The target is an ImmA/IrrE family metallo-endopeptidase from Acetilactobacillus jinshanensis.

Target sequence: MVATMIIDDVINDLVAFAKRHHIIIKFLKMPSGMRSLAFIKQKFIIINTNCPESQLPFKIAHELGHVLLESDDRIFHSKSMDNRFSSEGTANDVALHLLIKFYLDECEEYNLNSVQPIMEQLHIAPKFLAKVQRITKECLTH

Starting binder: NNERFEKYLKIILNELSKMGNLEGAVIRMSSGDDMEEEEELDEEEREETQTFKKMLKTEFKARGFEIIDDDQ

Folding the sequences together gives this model.
């Protein structure tokens, strides 16, 4: 199985997940420095595709995290609701859970000796290593 | 190029027009705080980005939307 196919499969999984939760995704090739947009009440995100394809899974999952945690019908619930400084961290936690779950669903025939392939193929920043290790272990043990 | 930016703006506004109640809309314009794409932009790309971002902010403010922009 080639690594480029797993990126596309994870993107499709994220899009299907968004659809099940009534979140609309629009893909636009905006100026390269433009960040993606989340319209919280409308459950609508715009993803800037002017980036390497390997970065799209994280970009999509991150904006989904904001909508899932912050919309009026809150699909996920943050325990740190009284601490606004953790909102980006909490959205990243949701994003990592989605990415790792879908990656593992698509990766059927290989034992993971480390999380390095997950982090490299999905373009996950090195500072998340400990979180990725913990989430991966949880997914594999249950 | 202003024509390309106006095309993007029209696409965004058209999608918004298909939605129901836009009163009190909140737009988050910053995401992926671990992305380092801005550090790799040349001067022209940076100027294009700021121009488009300003155009979006102007239009959203005219419509009464609340903007959350963590990039300052």
């Amino acid at each position: 199985m080639v690594a480029t196919m797993i990126i596309d499969d994870v993107i499709n999984d994220l899009v299907a997940f968004a659809k099940r939760h009534h979140i609309i995704i629009k893909f636009l090739k905006m100026p390269s420095g433009m960040r993606s947009l989340a319209f919280i009440k409308q459950k609508f995100i715009i993803i800037n595709t002017n980036c390497p394809e390997s970065q799209l899974p994280f970009k999509i999952a991150h904006e989904l995290g904001h909508v899932l945690l912050e919309s009026d019908d809150r699909i996920f619930h943050s325990k740190s609701m009284d601490n606004r400084f953790s909102s980006e961290g909490t959205a990243n936690d949701v994003a990592l859970h989605l990415l790792i779950k879908f990656y593992l669903d698509e990766c059927e025939e290989y034992n993971l000796n480390s999380v390095q392939p997950i982090m490299e193929q999905l373009h996950i920043a090195p500072k998340f290593l400990a979180k990725v290790q913990r989430i991966t272990k949880e997914c594999l043990t249950h | 190029n202003n024509e390309r930016f106006e095309k993007y703006l029209k696409i965004i506004l058209n999608e918004l027009s298909k939605m129901g109640n836009l009163e009190g809309a909140v737009i988050r314009m910053s995401s992926g705080d671990d992305m380092e794409e801005e550090e790799e932009l040349d001067e022209e790309e940076r100027e294009e980005t700021q121009t488009f971002k300003k155009m979006l902010k102007t239009e959203f403010k005219a419509r009464g939307f609340e903007i959350i922009d963590d990039d300052q």

Every structure and outcome here comes from computer prediction, and none has been measured in the laboratory.

## Round 1

Problem: In the starting binder, L16 on helix 1 packs against target F39 and F44, while loop residue S31 touches target H62 and hydrogen-bonds to R35 and E63. Could L16I+S31G weaken the predicted interaction?

Solution: Unlikely; it should strengthen it. I16 retains only F39, and G31 just grazes the serine's partners. These contacts do not explain the gain, though glycine may let the loop relax. The variant becomes the parent sequence, the best design so far.

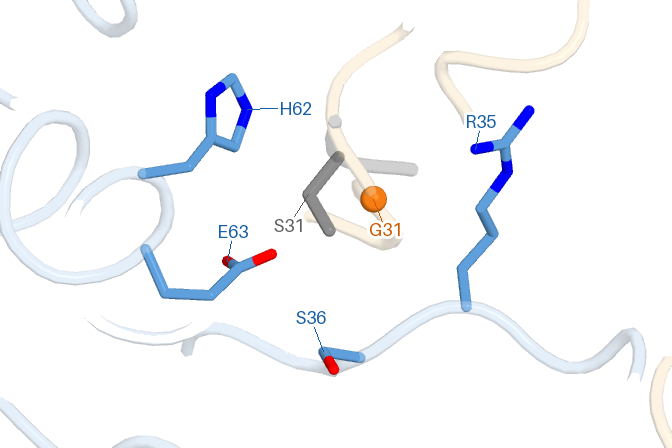
S31G near target R35, S36, H62 and E63, with the old side chain gray, the new one orange and target residues blue. The close-ups each come from a single predicted structure, whose polar contacts are dashed; the description keeps to bonds found in a majority of the models.

## Round 2

Problem: In the binder's loops, L22 rests against target Q42, and D33 forms a salt bridge with target K127. Would L22Y+D33E be expected to help or hurt binding?

Solution: Hurt. Y22 hardly reaches Q42, and E33 finds no lasting partner. Glutamate preserves the charge, but its extra length may misplace it.

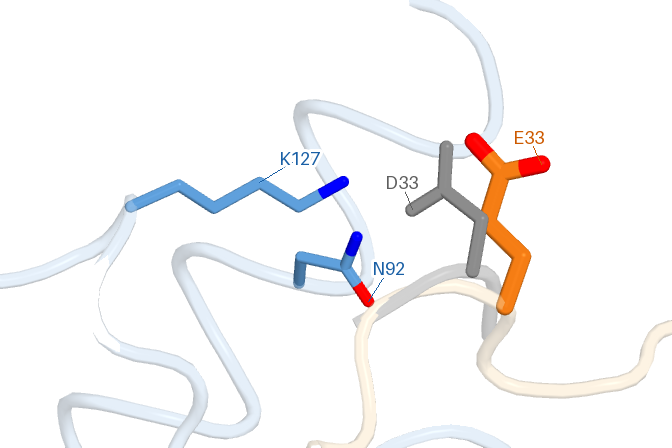
D33E near target N92 and K127.

## Round 3

Problem: Binder loop residue A25 brushes target Q42, and L41, in another loop, brushes target S32 and G33. Is A25E+L41Q a predicted upgrade?

Solution: No, a downgrade. E25 hydrogen-bonds to the target backbone from I40 to Q42, and Q41 bonds to S32. Such bonds may not repay the cost of pulling polar groups out of water.

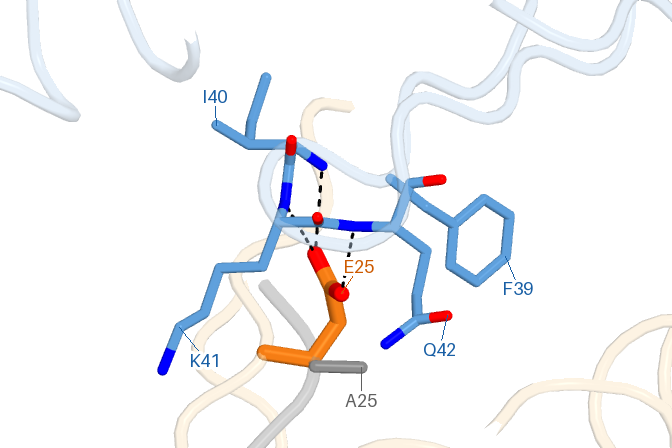
A25E beside target F39, I40, K41 and Q42.

## Round 4

Problem: Binder loop residue E37 lightly touches target Q55, and F52 on helix 2 covers target M30, P31 and M34. Is it correct to say that E37R+F52D outperforms the parent sequence in predicted binding?

Solution: Incorrect; it underperforms badly. R37 only skims target H123, and D52 retains just M34. Replacing an aromatic ring with a charge on this hydrophobic patch is the likelier cause.

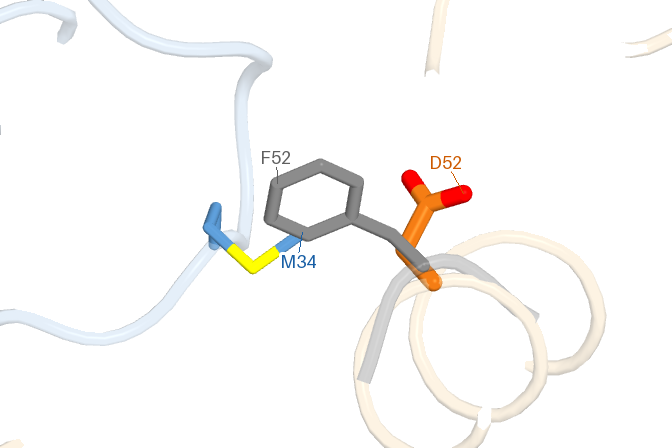
F52D beside target M34, with the old binder overlaid on the new pose.

## Round 5

Problem: On binder helix 1, E15 contacts target L28 and forms a salt bridge with K26. Binder loop residue M35 lies against target K59. Describe the predicted binding of E15S+M35R relative to the parent sequence.

Solution: It is weaker. S15 touches target F44 but loses the bridge. The new arginine bonds to the target's G33 backbone but sits near the target's own R35. Lost attraction and added repulsion may both contribute.

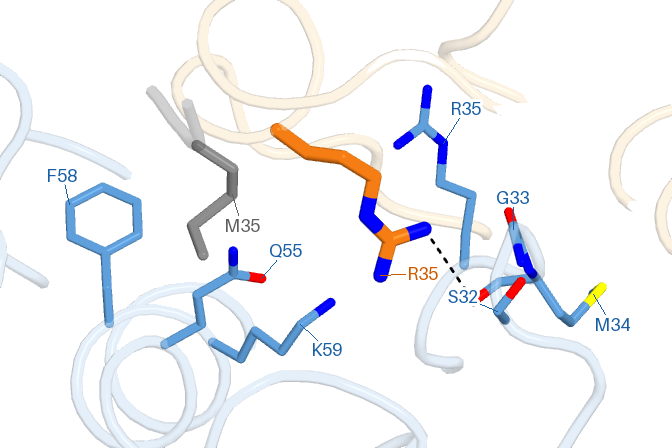
M35R near target G33, R35, F58 and K59.

## Round 6

Problem: Binder loop residue S30 pairs backbones with target S36 and hydrogen-bonds to H62, E63 and H66. On helix 2, L56 contacts target L37. Could S30T+L56A weaken the predicted interaction?

Solution: Yes, it likely weakens it greatly. T30 keeps the S36 and E63 bonds but loses both histidine bonds, and A56 no longer reaches the target. Threonine's methyl may crowd the polar site, while alanine may leave a cavity.

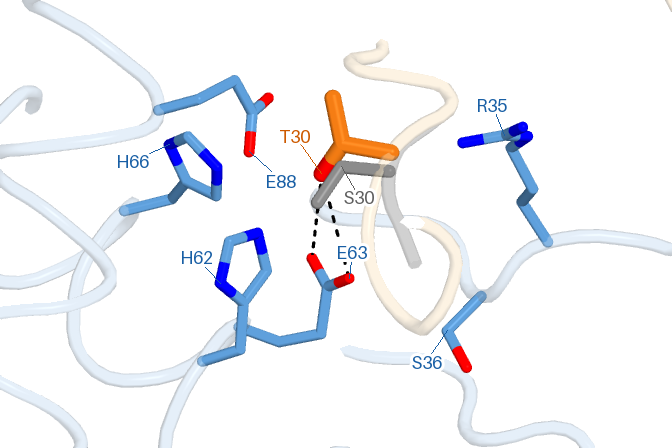
S30T among target S36, H62, E63 and H66.

## Round 7

Problem: Binder loop residue G24 grazes target K41, and M29 on the binder's strand packs against target M34 and L37. Would G24E+M29Y help or hurt the modelled interaction?

Solution: Hurt. E24 gains a salt bridge with K41, and Y29 adds a bond to the target's R35 backbone while keeping methionine's partners. The contacts offer no clear explanation, though the loop may need glycine's flexibility.

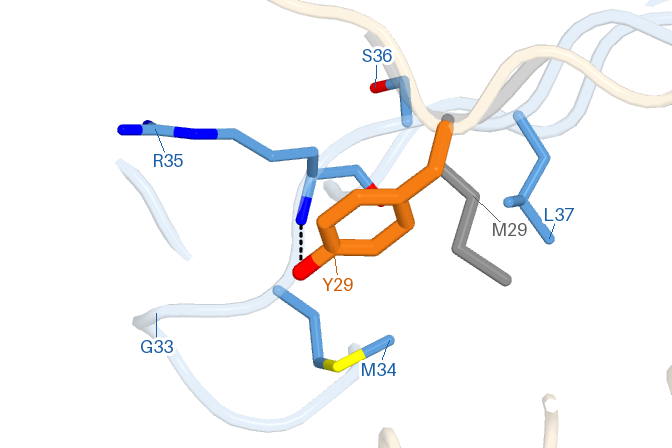
M29Y beside target M34, R35 and L37.

## Round 8

Problem: I27 on the binder's strand sits against target L37 and F39, and loop residue E37 skims target Q55. Is I27V+E37Q a predicted upgrade?

Solution: Yes, an upgrade, and the new parent sequence. Both residues keep their partners, while binder F65 now reaches target F39 and binder G32 gains a backbone bond to H62. The smaller, strand-friendly valine may let its neighbors settle closer, though removing the charge could also matter.

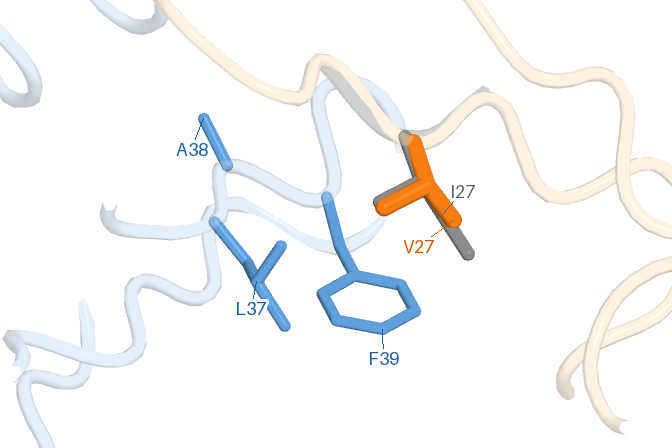
I27V against target L37, A38 and F39.

## Round 9

Problem: I12 on binder helix 1 contacts target M30, and E45 on helix 2 brushes target S32. Is it correct to say that I12L+E45L outperforms the parent sequence in predicted binding?

Solution: Incorrect; it underperforms. L12 shifts to target L37 and I46, and L45 makes only glancing contact. Binder S30 and G32 lose their bonds to target H62, suggesting that the mutations disturb the fit farther away.

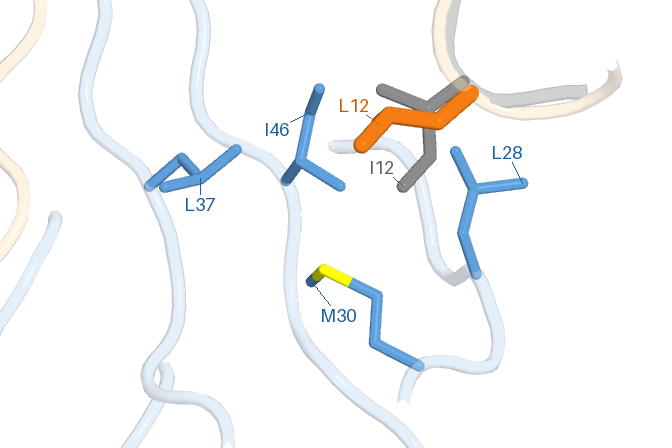
I12L among target L28, M30, L37 and I46.

## Round 10

Problem: Binder I12 still contacts target M30, while the terminal Q72 has no stable partner. Describe the predicted binding of I12K+Q72H relative to the parent sequence.

Solution: It is much weaker. H72 remains free, K12 moves to target F44, and binder F5 and Y8 lose contacts along target K29 to P31. A charge on this hydrophobic face probably displaces helix 1.

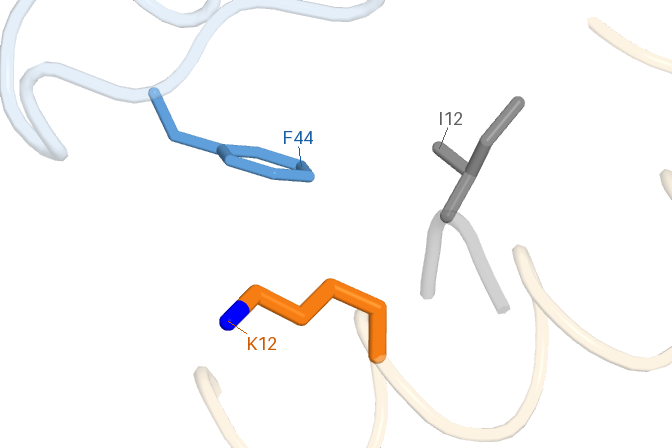
I12K beside target F44, with the old binder overlaid on the new pose.

## Round 11

Problem: In the binder's loops, M19 leans on target F44 and L41 on target G33. Could M19L+L41N weaken the predicted interaction?

Solution: Yes, it likely does. L19 keeps F44 and adds Q42, but N41 loses contact, and binder S30 loses its bond to target H62. Together with round 3, this suggests that binder position 41 prefers a hydrophobic side chain.

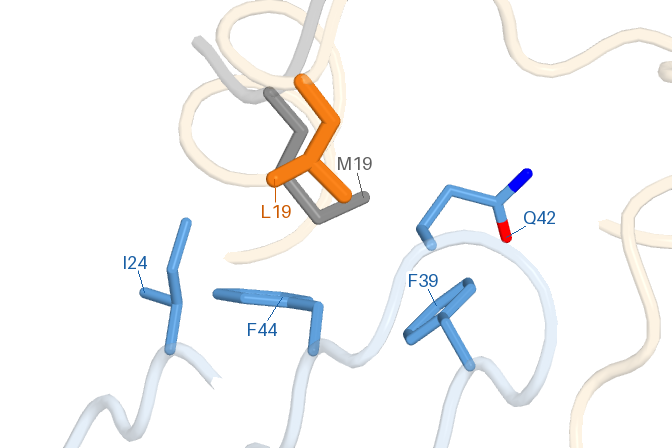
M19L near target F39, Q42 and F44.

## Round 12

Problem: Y8 on binder helix 1 lies along target K29, M30 and P31. T49 on helix 2 touches target G33 and M34, hydrogen-bonding to the G33 backbone. Would Y8L+T49V be expected to help or hurt binding?

Solution: Help, and this becomes the parent sequence. L8 and the binder's I12 now pack against target L28, with I12 also reaching I46. V49 keeps both partners without the hydrogen bond. Better hydrophobic packing by either helix may explain the gain.

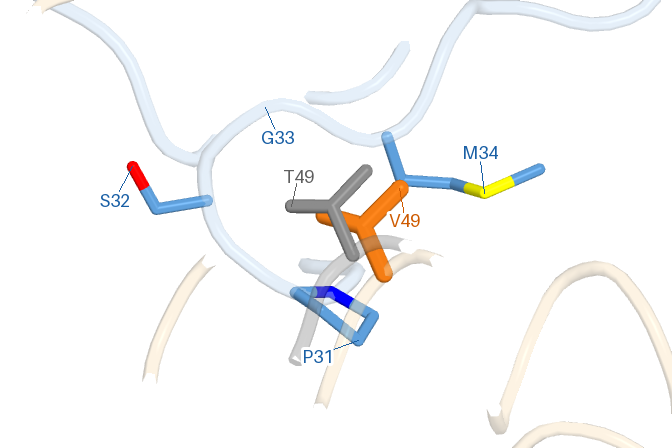
T49V beside target P31, S32, G33 and M34.

## Round 13

Problem: Binder G24 still grazes target K41, and strand residue M29 now contacts only target L37. Is G24D+M29D a predicted upgrade?

Solution: No, a steep downgrade. D24 makes a backbone bond to K41, but D29 puts a charge against L37, and binder M19 and F65 lose target F39. Aspartate probably suits neither the strand nor its hydrophobic partner, and losing glycine may contribute.

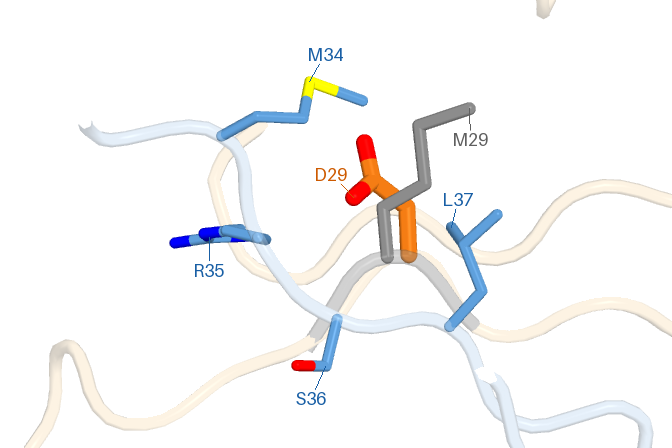
M29D beside target M34, R35, S36 and L37.

## Round 14

Problem: In the loop after the binder's strand, G31 brushes target R35 and H62, and E36 brushes target A125. Is it correct to say that G31W+E36N outperforms the parent sequence in predicted binding?

Solution: Incorrect; it underperforms. W31 packs against R35 and makes a backbone bond to H62, while N36 reaches target Q55, F58 and H123. Yet helix 1 loses contacts with target L28, I46 and F44, perhaps because the bulkier loop shifts the binder.

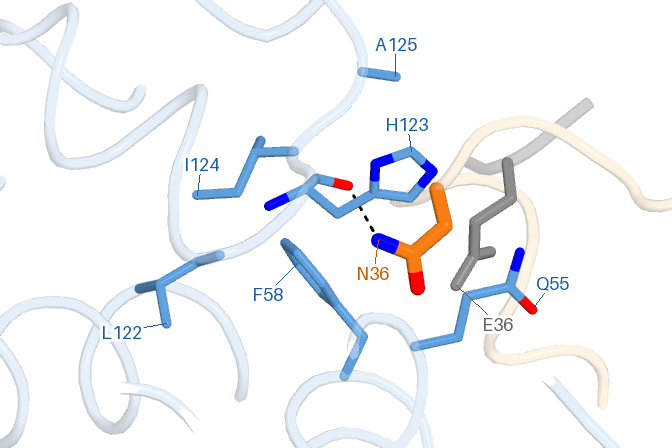
E36N near target Q55, F58, H123 and A125.

## Round 15

Problem: L8 on binder helix 1 contacts target L28, and strand residue V26 packs against target I40 and pairs backbones with it. Describe the predicted binding of L8D+V26Y relative to the parent sequence.

Solution: It is weaker. Y26 keeps I40 and adds contact with target R84 and a hydrogen bond to E70, but D8 scarcely touches L28. The lost hydrophobic packing may outweigh anything tyrosine adds.

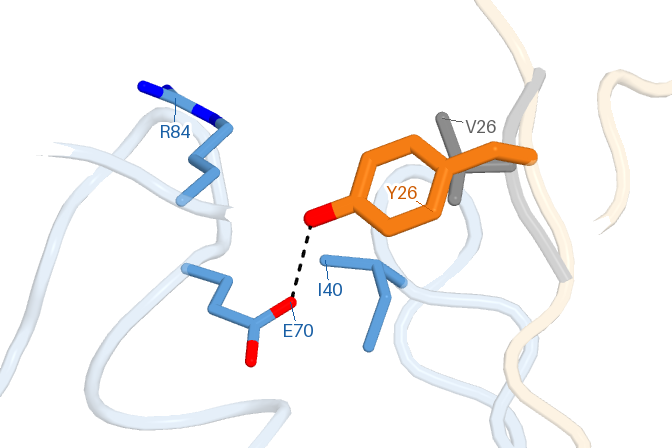
V26Y among target I40, E70 and R84.

## Round 16

Problem: On binder helix 1, F5 rests on target P31, and I12 on target L28 and I46. Could F5S+I12E weaken the predicted interaction?

Solution: Yes, it likely does. S5 bonds to the target's K29 backbone, and E12 turns to target K26, which loses its salt bridge with binder E15. Giving up two hydrophobic anchors probably unseats the helix.

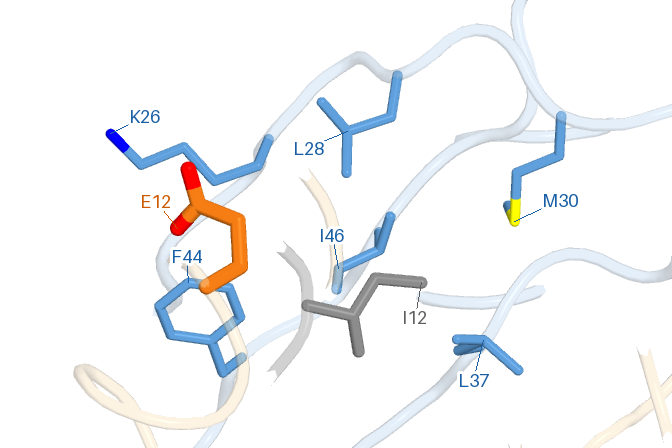
I12E near target K26, L28 and I46.

## What the predictions favor

The best design comes from round 12 and carries Y8L+L16I+I27V+S31G+E37Q+T49V. It is predicted to bind far better than the starting binder, with a confidently modelled interface. Because the mutations came in pairs, their individual contributions remain uncertain.

Final binder: NNERFEKLLKIILNEISKMGNLEGAVVRMSGGDDMEQEEELDEEEREEVQTFKKMLKTEFKARGFEIIDDDQ

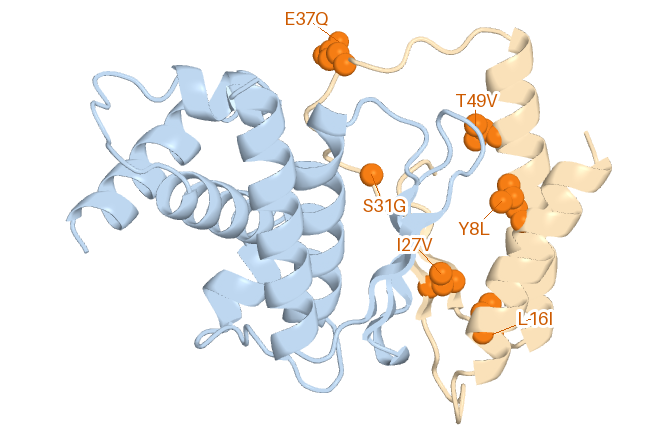
The final complex, with the target pale blue, the binder pale orange and side chains that differ from the start as orange spheres.

The predictions favor hydrophobic side chains over two target surfaces. Binder L8, I11, I12, I16, M19, V27, M29, F60 and F65 cover target L28, L37, F39, F44 and I46. Binder F5, V49 and F52 cover the target loop from M30 to M34, with L41 at its edge. Shape appears to matter too: moderate sizes suit binder positions 8 and 27, and no tested replacement improves on I12 or M29.

Polar contacts are best kept where they already fit. Binder V26, R28 and S30 pair backbones with target I40, A38 and S36, and the small S30 also bonds to E63 and H66. Binder E15, R28 and D71 form salt bridges with target K26, E70 and R35, respectively.

The models argue against charges at binder positions 8, 12, 29 and 52, polar residues at 41, and replacing the glycines at 24 and 31. Extra hydrogen bonds or salt bridges at the margins do not seem to compensate for disturbed hydrophobic packing.